Client: The target is an XRE family transcriptional regulator from Bacillota: MSGVRNEKMYQLRLKMGLSQRQVAEAVGISQSSYAMIEGGHRHPRKEVEKKLADFFGVTVDELFFGRDNHGSRLEEGEPEGGGGGARGSPGD

The starting minibinder is: SSEERERLMYRRMRRALRNFLRHARRWGEKRARGEEETPEEQRARRQALAEFIRARREYEAFLASQ

Structure prediction before any mutation:
Amino acid sequence: MSGVRNEKMYQLRLKMGLSQRQVAEAVGISQSSYAMIEGGHRHPRKEVEKKLADFFGVTVDELFFGRDNHGSRLEEGEPEGGGGGARGSPGD
Amino acid sequence: SSEERERLMYRRMRRALRNFLRHARRWGEKRARGEEETPEEQRARRQALAEFIRARREYEAFLASQ
């Protein structure tokens, strides 16, 4: 289904001067997967979610949830990484 | 120990990422001012990115070997 472009991610990538291919390579996913994520057609697994946030120098909340409602962000003490504690890394 | 080696590799990877982000931010600031990146600056930014990717791959390969 169609999604809403992840505007924060899109603008961060442009500010860094990077192609979608370069970001995908940096975090270890395919370019098509990155394009689907940036385009809002796919939400990444927790492992990739964290890698993208780390890569862009922001929190997962800022990258994936702050875009929808920035005014509701919980800077003080809200654990944003509840799902990120699961290390689903494949052994490859 | 393997725990110490993991920490050292993680730290190296994080340092490479910080270095790349420094280059990327500088370029983003220049672009916002309507300035162009010089060939030397572009090369440095590309190399910093490549160093991060290499460090990430090495770290992940080490983790997979545990």
């Amino acid at each position: 289904m169609s999604g809403v472009r992840n505007e924060k991610m899109y603008q961060l990538r442009l500010k860094m001067g990077l192609s979608q291919r370069q970001v995908a390579e940096a975090v270890g996913i395919s370019q098509s997967s990155y394009a689907m994520i940036e385009g809002g057609h796919r939400h990444p697994r927790k492992e990739v979610e964290k890698k993208l946030a780390d890569f862009f120098g922001v929190t997962v909340d800022e990258l994936f949830f702050g875009r929808d409602n920035h005014g509701s962000r919980l800077e003080e003490g809200e654990p944003e990484g509840g799902g990120g504690g699961a290390r689903g890394s494949p052994g490859d | 120990s393997s725990e110490e080696r993991e920490r050292l590799m993680y730290r190296r990877m994080r340092r490479a990422l910080r270095n790349f982000l420094r280059h990327a931010r500088r370029w983003g600031e220049k672009r916002a001012r309507g300035e162009e990146e010089t060939p030397e600056e572009q090369r440095a930014r590309r190399q910093a990115l490549a160093e991060f990717i290499r460090a990430r791959r090495e770290y992940e390969a080490f983790l997979a070997s545990q």

Consultant: Every structure and effect on binding here comes from computation, not experiment.

Client: In the first trial, are the binder swaps p.Leu17Phe, p.Leu21Phe, p.Phe52Asn and p.Arg56Lys likely to hurt the interaction?

Consultant: Yes, likely severely, so the start remains the incumbent, our best design so far. Its Leu17 (helix 1) and Phe52 (helix 2) rest against target Phe55, Leu21 grazes the target, and Arg56 hydrogen-bonds to the target's Glu25 and Ala26 backbone. The variant has no reliable pose, but polar Asn52 may suit that hydrophobic patch poorly.

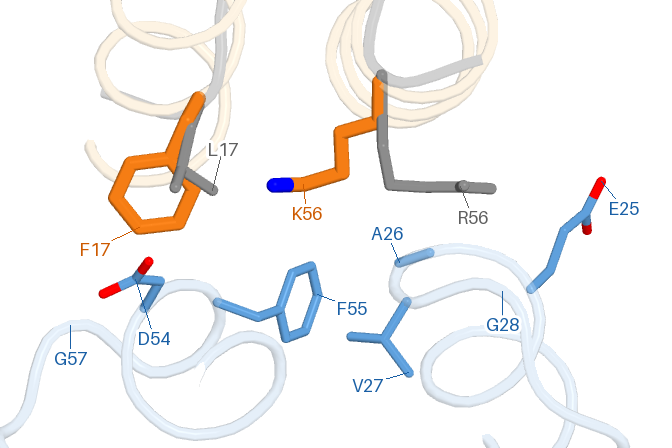
Swaps p.Arg56Lys and p.Leu17Phe on the earlier pose, old side chains gray and new orange, with target residues including Ala26 and Phe55 in blue. The close-ups each come from a single predicted structure, whose polar contacts are dashed; the description keeps to bonds found in a majority of the models.

Client: What do p.Arg14Lys and p.Ile53His do to affinity?

Consultant: They lower predicted affinity. The incumbent's Arg14 (helix 1) forms a salt bridge with target Asp54, and Ile53 (helix 2) contacts target Glu25 and Ala26. Histidine may fit there less well than an aliphatic side chain, though the variant's placement is uncertain.

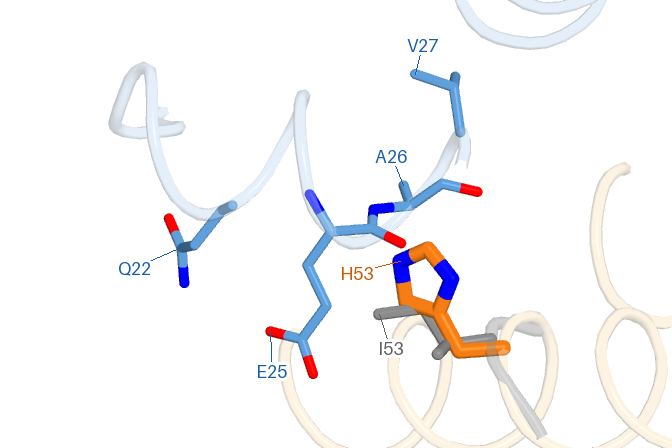
Swap p.Ile53His on the earlier pose, beside target Glu25 and Ala26.

Client: Do p.Phe20Ile and p.Ala24Phe favour or disfavour binding?

Consultant: They disfavour it, by prediction. Both original helix 1 residues touch target Met16, and Phe20 also reaches target Leu18 and Phe55. No dependable pose emerges; moving the ring may leave a gap at 20 and crowd 24.

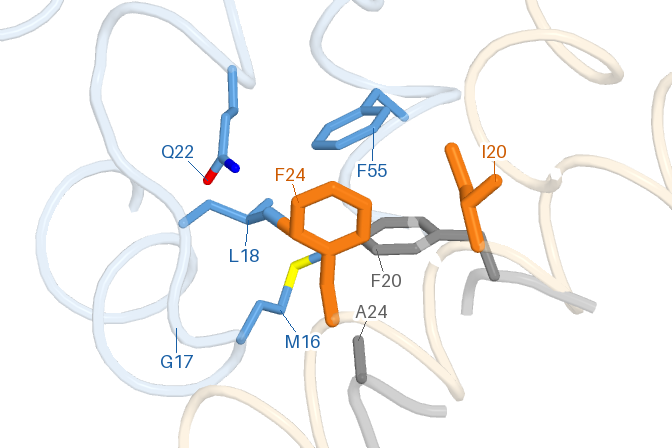
Swaps p.Ala24Phe and p.Phe20Ile near target Met16, Leu18 and Phe55.

Client: Evaluate the effect of p.Gly28Glu with p.Arg56Pro.

Consultant: Predicted affinity decreases sharply, with no trustworthy pose. Gly28, in helix 1, only brushes target Lys15. Proline cannot supply Arg56's hydrogen bonds and may distort helix 2, but neither swap is tested alone.

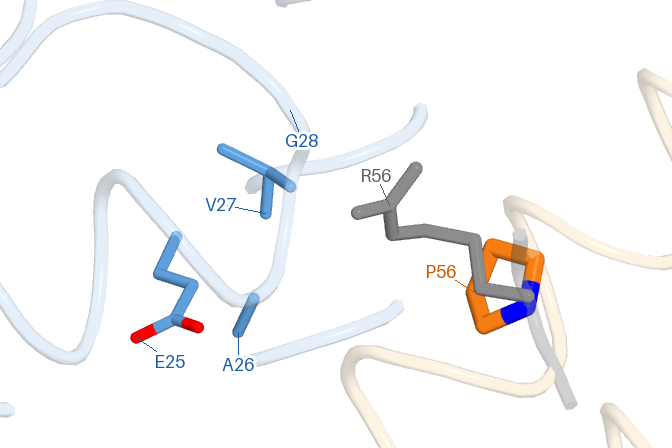
Swap p.Arg56Pro on the earlier pose, beside target Glu25 to Gly28.

Client: Is the variant with p.Trp27Thr, p.Arg31Asn, p.Arg45Trp and p.Ile53Asn a poorer binder than the incumbent?

Consultant: Yes, it is predicted to be poorer. In helix 1, Trp27 covers target Met16 and Arg31 hydrogen-bonds to the target's Leu14 backbone. Arg45, in helix 2, bonds to the target's Met16 and Gly17 backbone. Those contacts and Ile53's packing may suffer, although the new arrangement is unresolved.

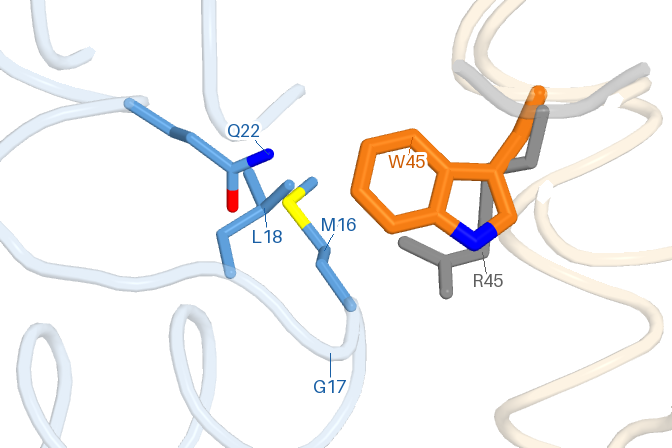
Swap p.Arg45Trp on the earlier pose, beside target Met16 and Gly17.

Client: Are p.Leu17Tyr and p.Leu21Arg likely to hurt?

Consultant: No, predicted binding stays about the same, and the incumbent stands. Tyr17 keeps contact with target Phe55 and adds hydrogen bonds to the target's Asp54 and Phe55 backbone, while Arg21 meets target Met16. The pose shifts, however, costing Arg14's salt bridge and Arg31's hydrogen bond, so gains and losses may cancel.

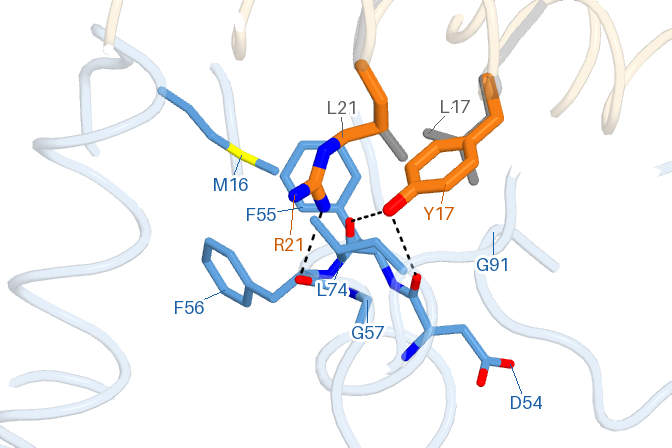
Swaps p.Leu17Tyr and p.Leu21Arg in the new pose, near target Met16, Asp54 and Phe55.

Client: What do p.Phe20Trp, p.Trp27Ser, p.Arg56Ala and p.Arg57His do to affinity?

Consultant: They lower it greatly in the prediction, leaving no credible pose. Serine and alanine are probably too short to replace Trp27 and Arg56, and tryptophan may crowd Phe20's site. Helix 2 also risks Arg57's salt bridge with target Glu25.

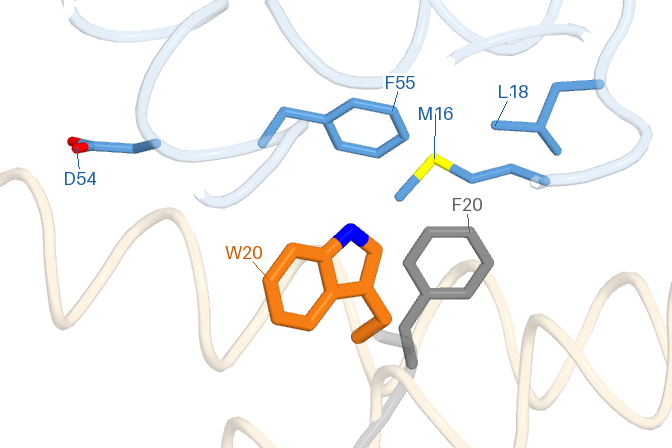
Swap p.Phe20Trp near target Met16, Leu18 and Phe55.

Client: Comment on whether p.Trp27Tyr, p.Arg31Met, p.Ala32Glu and p.Ile53Val favour binding.

Consultant: They favour predicted binding, and all four enter the incumbent. Tyr27 spans target Lys15, Met16 and Gly17, where tryptophan covered only Met16. Met31 retains packing against target Leu14 without the hydrogen bond, Glu32 newly grazes target Lys15, and Val53 keeps isoleucine's contacts. Binder Gly28 gains a backbone-to-backbone hydrogen bond with target Lys15, suggesting that helix 1 sits more snugly.

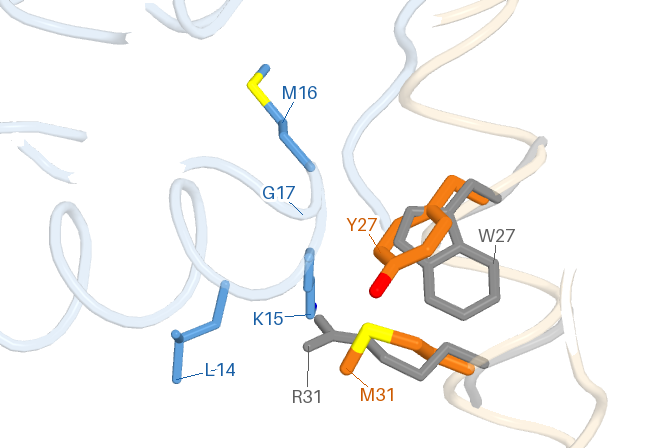
Swaps p.Trp27Tyr and p.Arg31Met in the new pose, along target Leu14 to Gly17.

Client: Evaluate p.Arg14Lys with p.Glu60Asp.

Consultant: Computed affinity increases, and both are carried forward. Lys14 gives up the salt bridge to target Asp54, while Asp60, in helix 2, preserves the one to target Lys51. These contacts do not explain the gain.

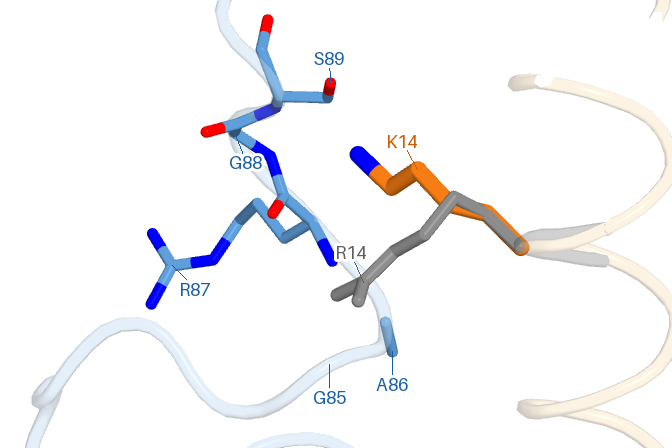
Swap p.Arg14Lys in the new pose, with target Gly85 to Ser89.

Client: Is the variant with p.Leu21Gln and p.Arg46Asp a poorer binder?

Consultant: No, it is predicted to be far better and becomes the incumbent. Where leucine hardly made contact, Gln21 hydrogen-bonds to the backbone of target Asp54 and Phe55. Position 46, in helix 2, has no lasting contact before or after. The amide's bonds are the likelier cause, though the charge change could contribute.

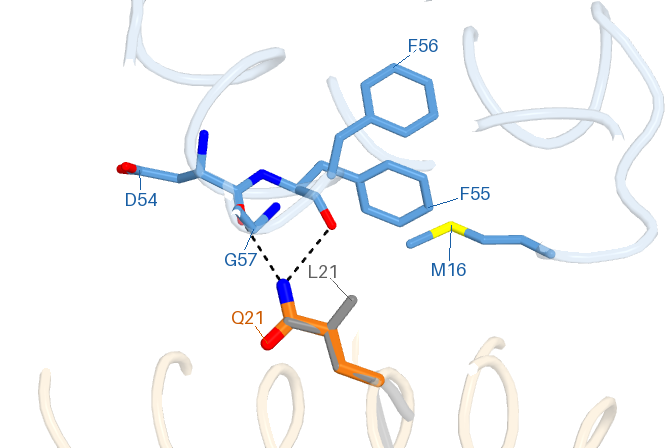
Swap p.Leu21Gln beside target Asp54 and Phe55.

Client: Are p.Ala24Ile and p.Arg56Glu likely to hurt?

Consultant: Yes, a large loss is predicted. Glu56 pairs with target Lys51, but forfeits arginine's hydrogen bonds, packing and salt bridge to target Asp92. Ile24 still touches target Met16, yet binder Gly28 loses its backbone bond, perhaps because the added bulk displaces helix 1.

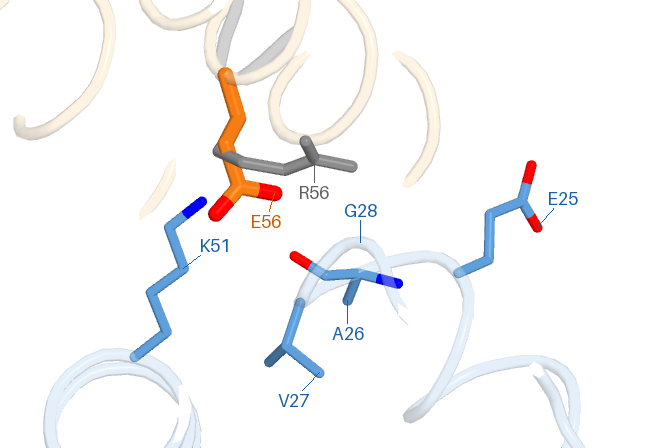
Swap p.Arg56Glu in the new pose, near target Glu25, Ala26 and Lys51.

Client: What do p.Met31Phe and p.Arg57Asn do to affinity?

Consultant: Nothing meaningful; modelled affinity holds steady, and neither is kept. Phe31 lies against target Lys15, as Met31 now does. Asn57 drops the salt bridge to target Glu25, which suggests that this pairing matters little.

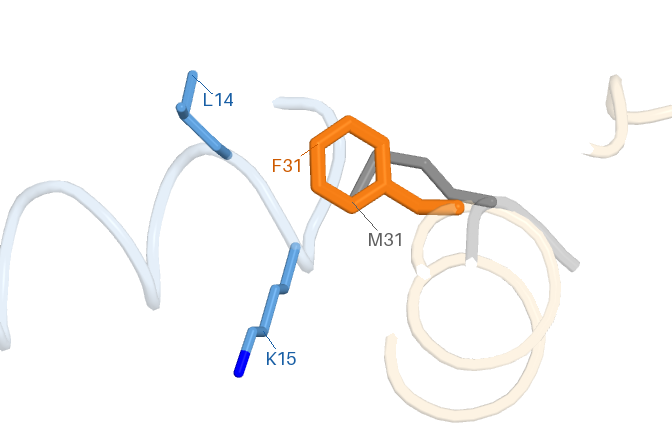
Swap p.Met31Phe beside target Leu14 and Lys15.

Client: Do p.Tyr27Glu and p.Asp60Lys favour or disfavour binding?

Consultant: They strongly disfavour predicted binding. Without a reliable pose, I can only infer that Glu27 lacks the ring to cover target Met16, and that Lys60 repels target Lys51, aspartate's former partner.

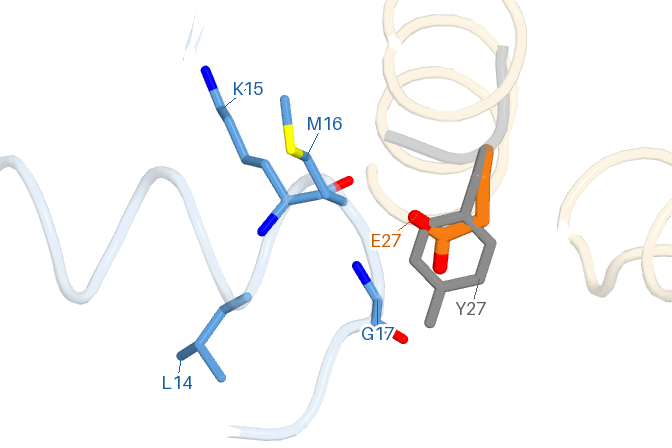
Swap p.Tyr27Glu on the earlier pose, along target Leu14 to Gly17.

Client: Evaluate the trial with p.Gln21His, p.Gly28Pro, p.Met31Lys and p.Arg45Lys.

Consultant: Expected affinity decreases. His21 keeps a backbone bond to target Phe55 but not Asp54, and Lys45 to target Met16 but not Gly17. Pro28 touches target Lys15 without glycine's hydrogen bond, while Lys31 loses contact, possibly through charge repulsion.

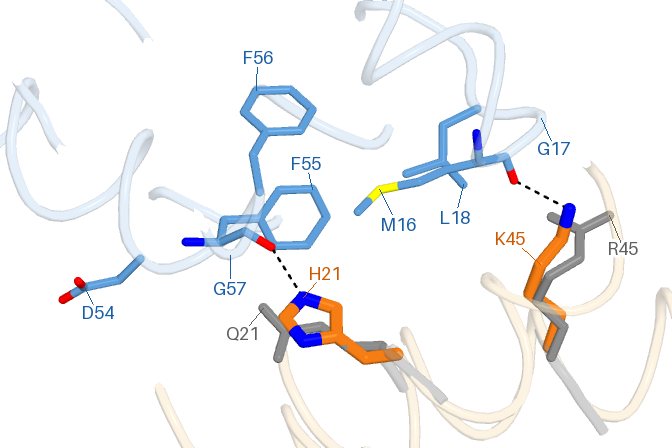
Swaps p.Gln21His and p.Arg45Lys near target Met16, Gly17, Asp54 and Phe55.

Client: Is the variant with p.Ala24Asp and p.Asp60Tyr poorer than the incumbent?

Consultant: Yes, far poorer by prediction. Asp24 puts a charge against the target's hydrophobic Met16, and Tyr60 only skims target Lys51, with no salt bridge. Binder Phe20, Tyr27 and Gly28 also lose contacts, suggesting a disturbed helix 1 fit.

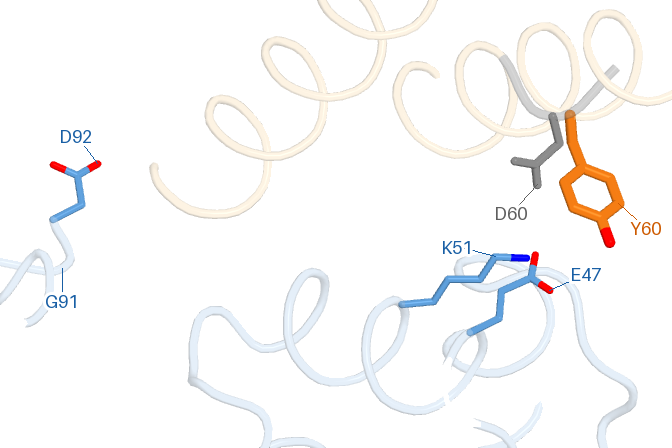
Swap p.Asp60Tyr near target Lys51, Gly91 and Asp92.

Client: Are p.Arg45Glu and p.Arg56Lys likely to hurt?

Consultant: Yes, predicted binding falls steeply, and the pose is uncertain. Both arginines donate hydrogen bonds to the target backbone. Glutamate's side chain cannot do that, and lysine probably imitates the broad guanidinium group poorly.

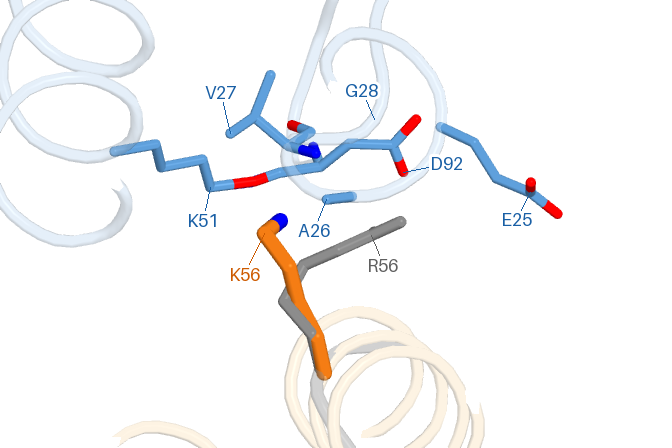
Swap p.Arg56Lys on the earlier pose, near target Glu25, Ala26 and Asp92.

Client: What do p.Phe20Arg and p.Ala24Ile do to affinity?

Consultant: They lower computed affinity greatly. No convincing pose results, but Arg20 would bring charge among target Met16, Leu18 and Phe55, and Ile24 may overfill alanine's space.

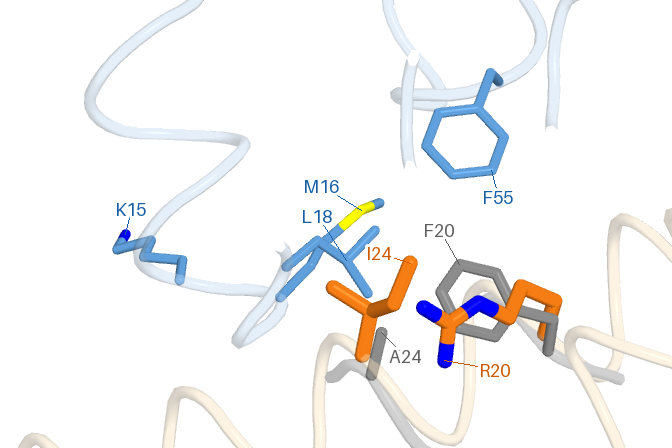
Swaps p.Phe20Arg and p.Ala24Ile on the earlier pose, near target Met16, Leu18 and Phe55.

Client: Comment on whether p.Leu17Lys and p.Arg56Trp favour binding.

Consultant: They disfavour it in the model. Lys17 trades packing against target Phe55 for a bond to the target's Asp54 backbone. Trp56 settles against target Lys51, Asp54 and Phe55, abandoning arginine's bonds. Binder Gln21, Phe52 and Val53 lose contacts, which gains elsewhere apparently fail to offset.

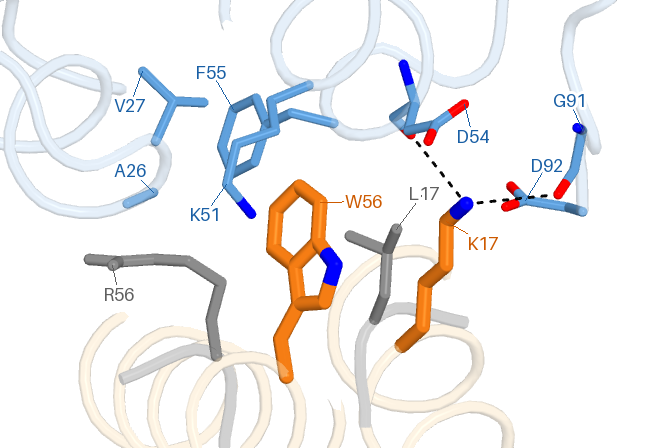
Swaps p.Arg56Trp and p.Leu17Lys near target Lys51, Asp54 and Phe55.

Client: Which design is best overall?

Consultant: The incumbent, carrying p.Arg14Lys, p.Leu21Gln, p.Trp27Tyr, p.Arg31Met, p.Ala32Glu, p.Arg46Asp, p.Ile53Val and p.Glu60Asp. It is predicted to bind far better than the start, through a confidently modelled interface.

Its sequence is: SSEERERLMYRRMKRALRNFQRHARRYGEKMERGEEETPEEQRARDQALAEFVRARREYDAFLASQ

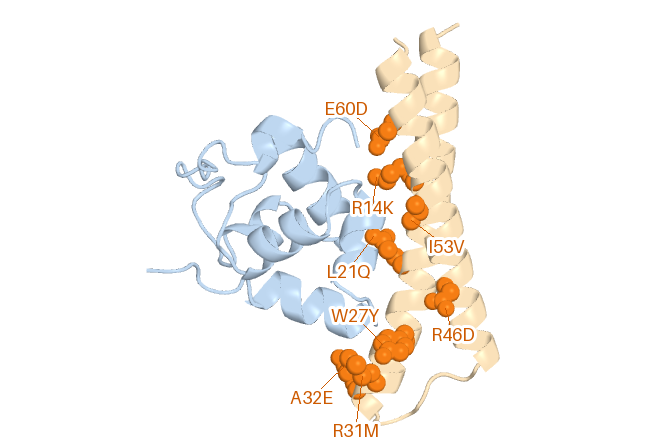
The final complex, target pale blue and binder pale orange, with side chains that differ from the start as orange spheres.

Client: What does this target want from a binder?

Consultant: The predictions favour hydrophobic Leu17, Phe20, Leu49 and Phe52 around target Phe55, with aliphatic Val53 against target Ala26. Along target Lys15 and Met16, they favour small Ala24 and Gly28, aromatic Tyr27, a nonpolar residue at 31, and Glu32, which pairs with that lysine in the final model. Gln21, Arg45 and Arg56 supply hydrogen bonds to the target backbone, and acidic Asp60 meets target Lys51. Salt bridges from binder positions 14 and 57 appear dispensable.

Because the swaps come in groups, these preferences are inferences. The predictions argue against replacing Phe20, Arg45 or Arg56, adding bulk or charge at 24 or 28, and losing the ring at 27 or the acid at 60.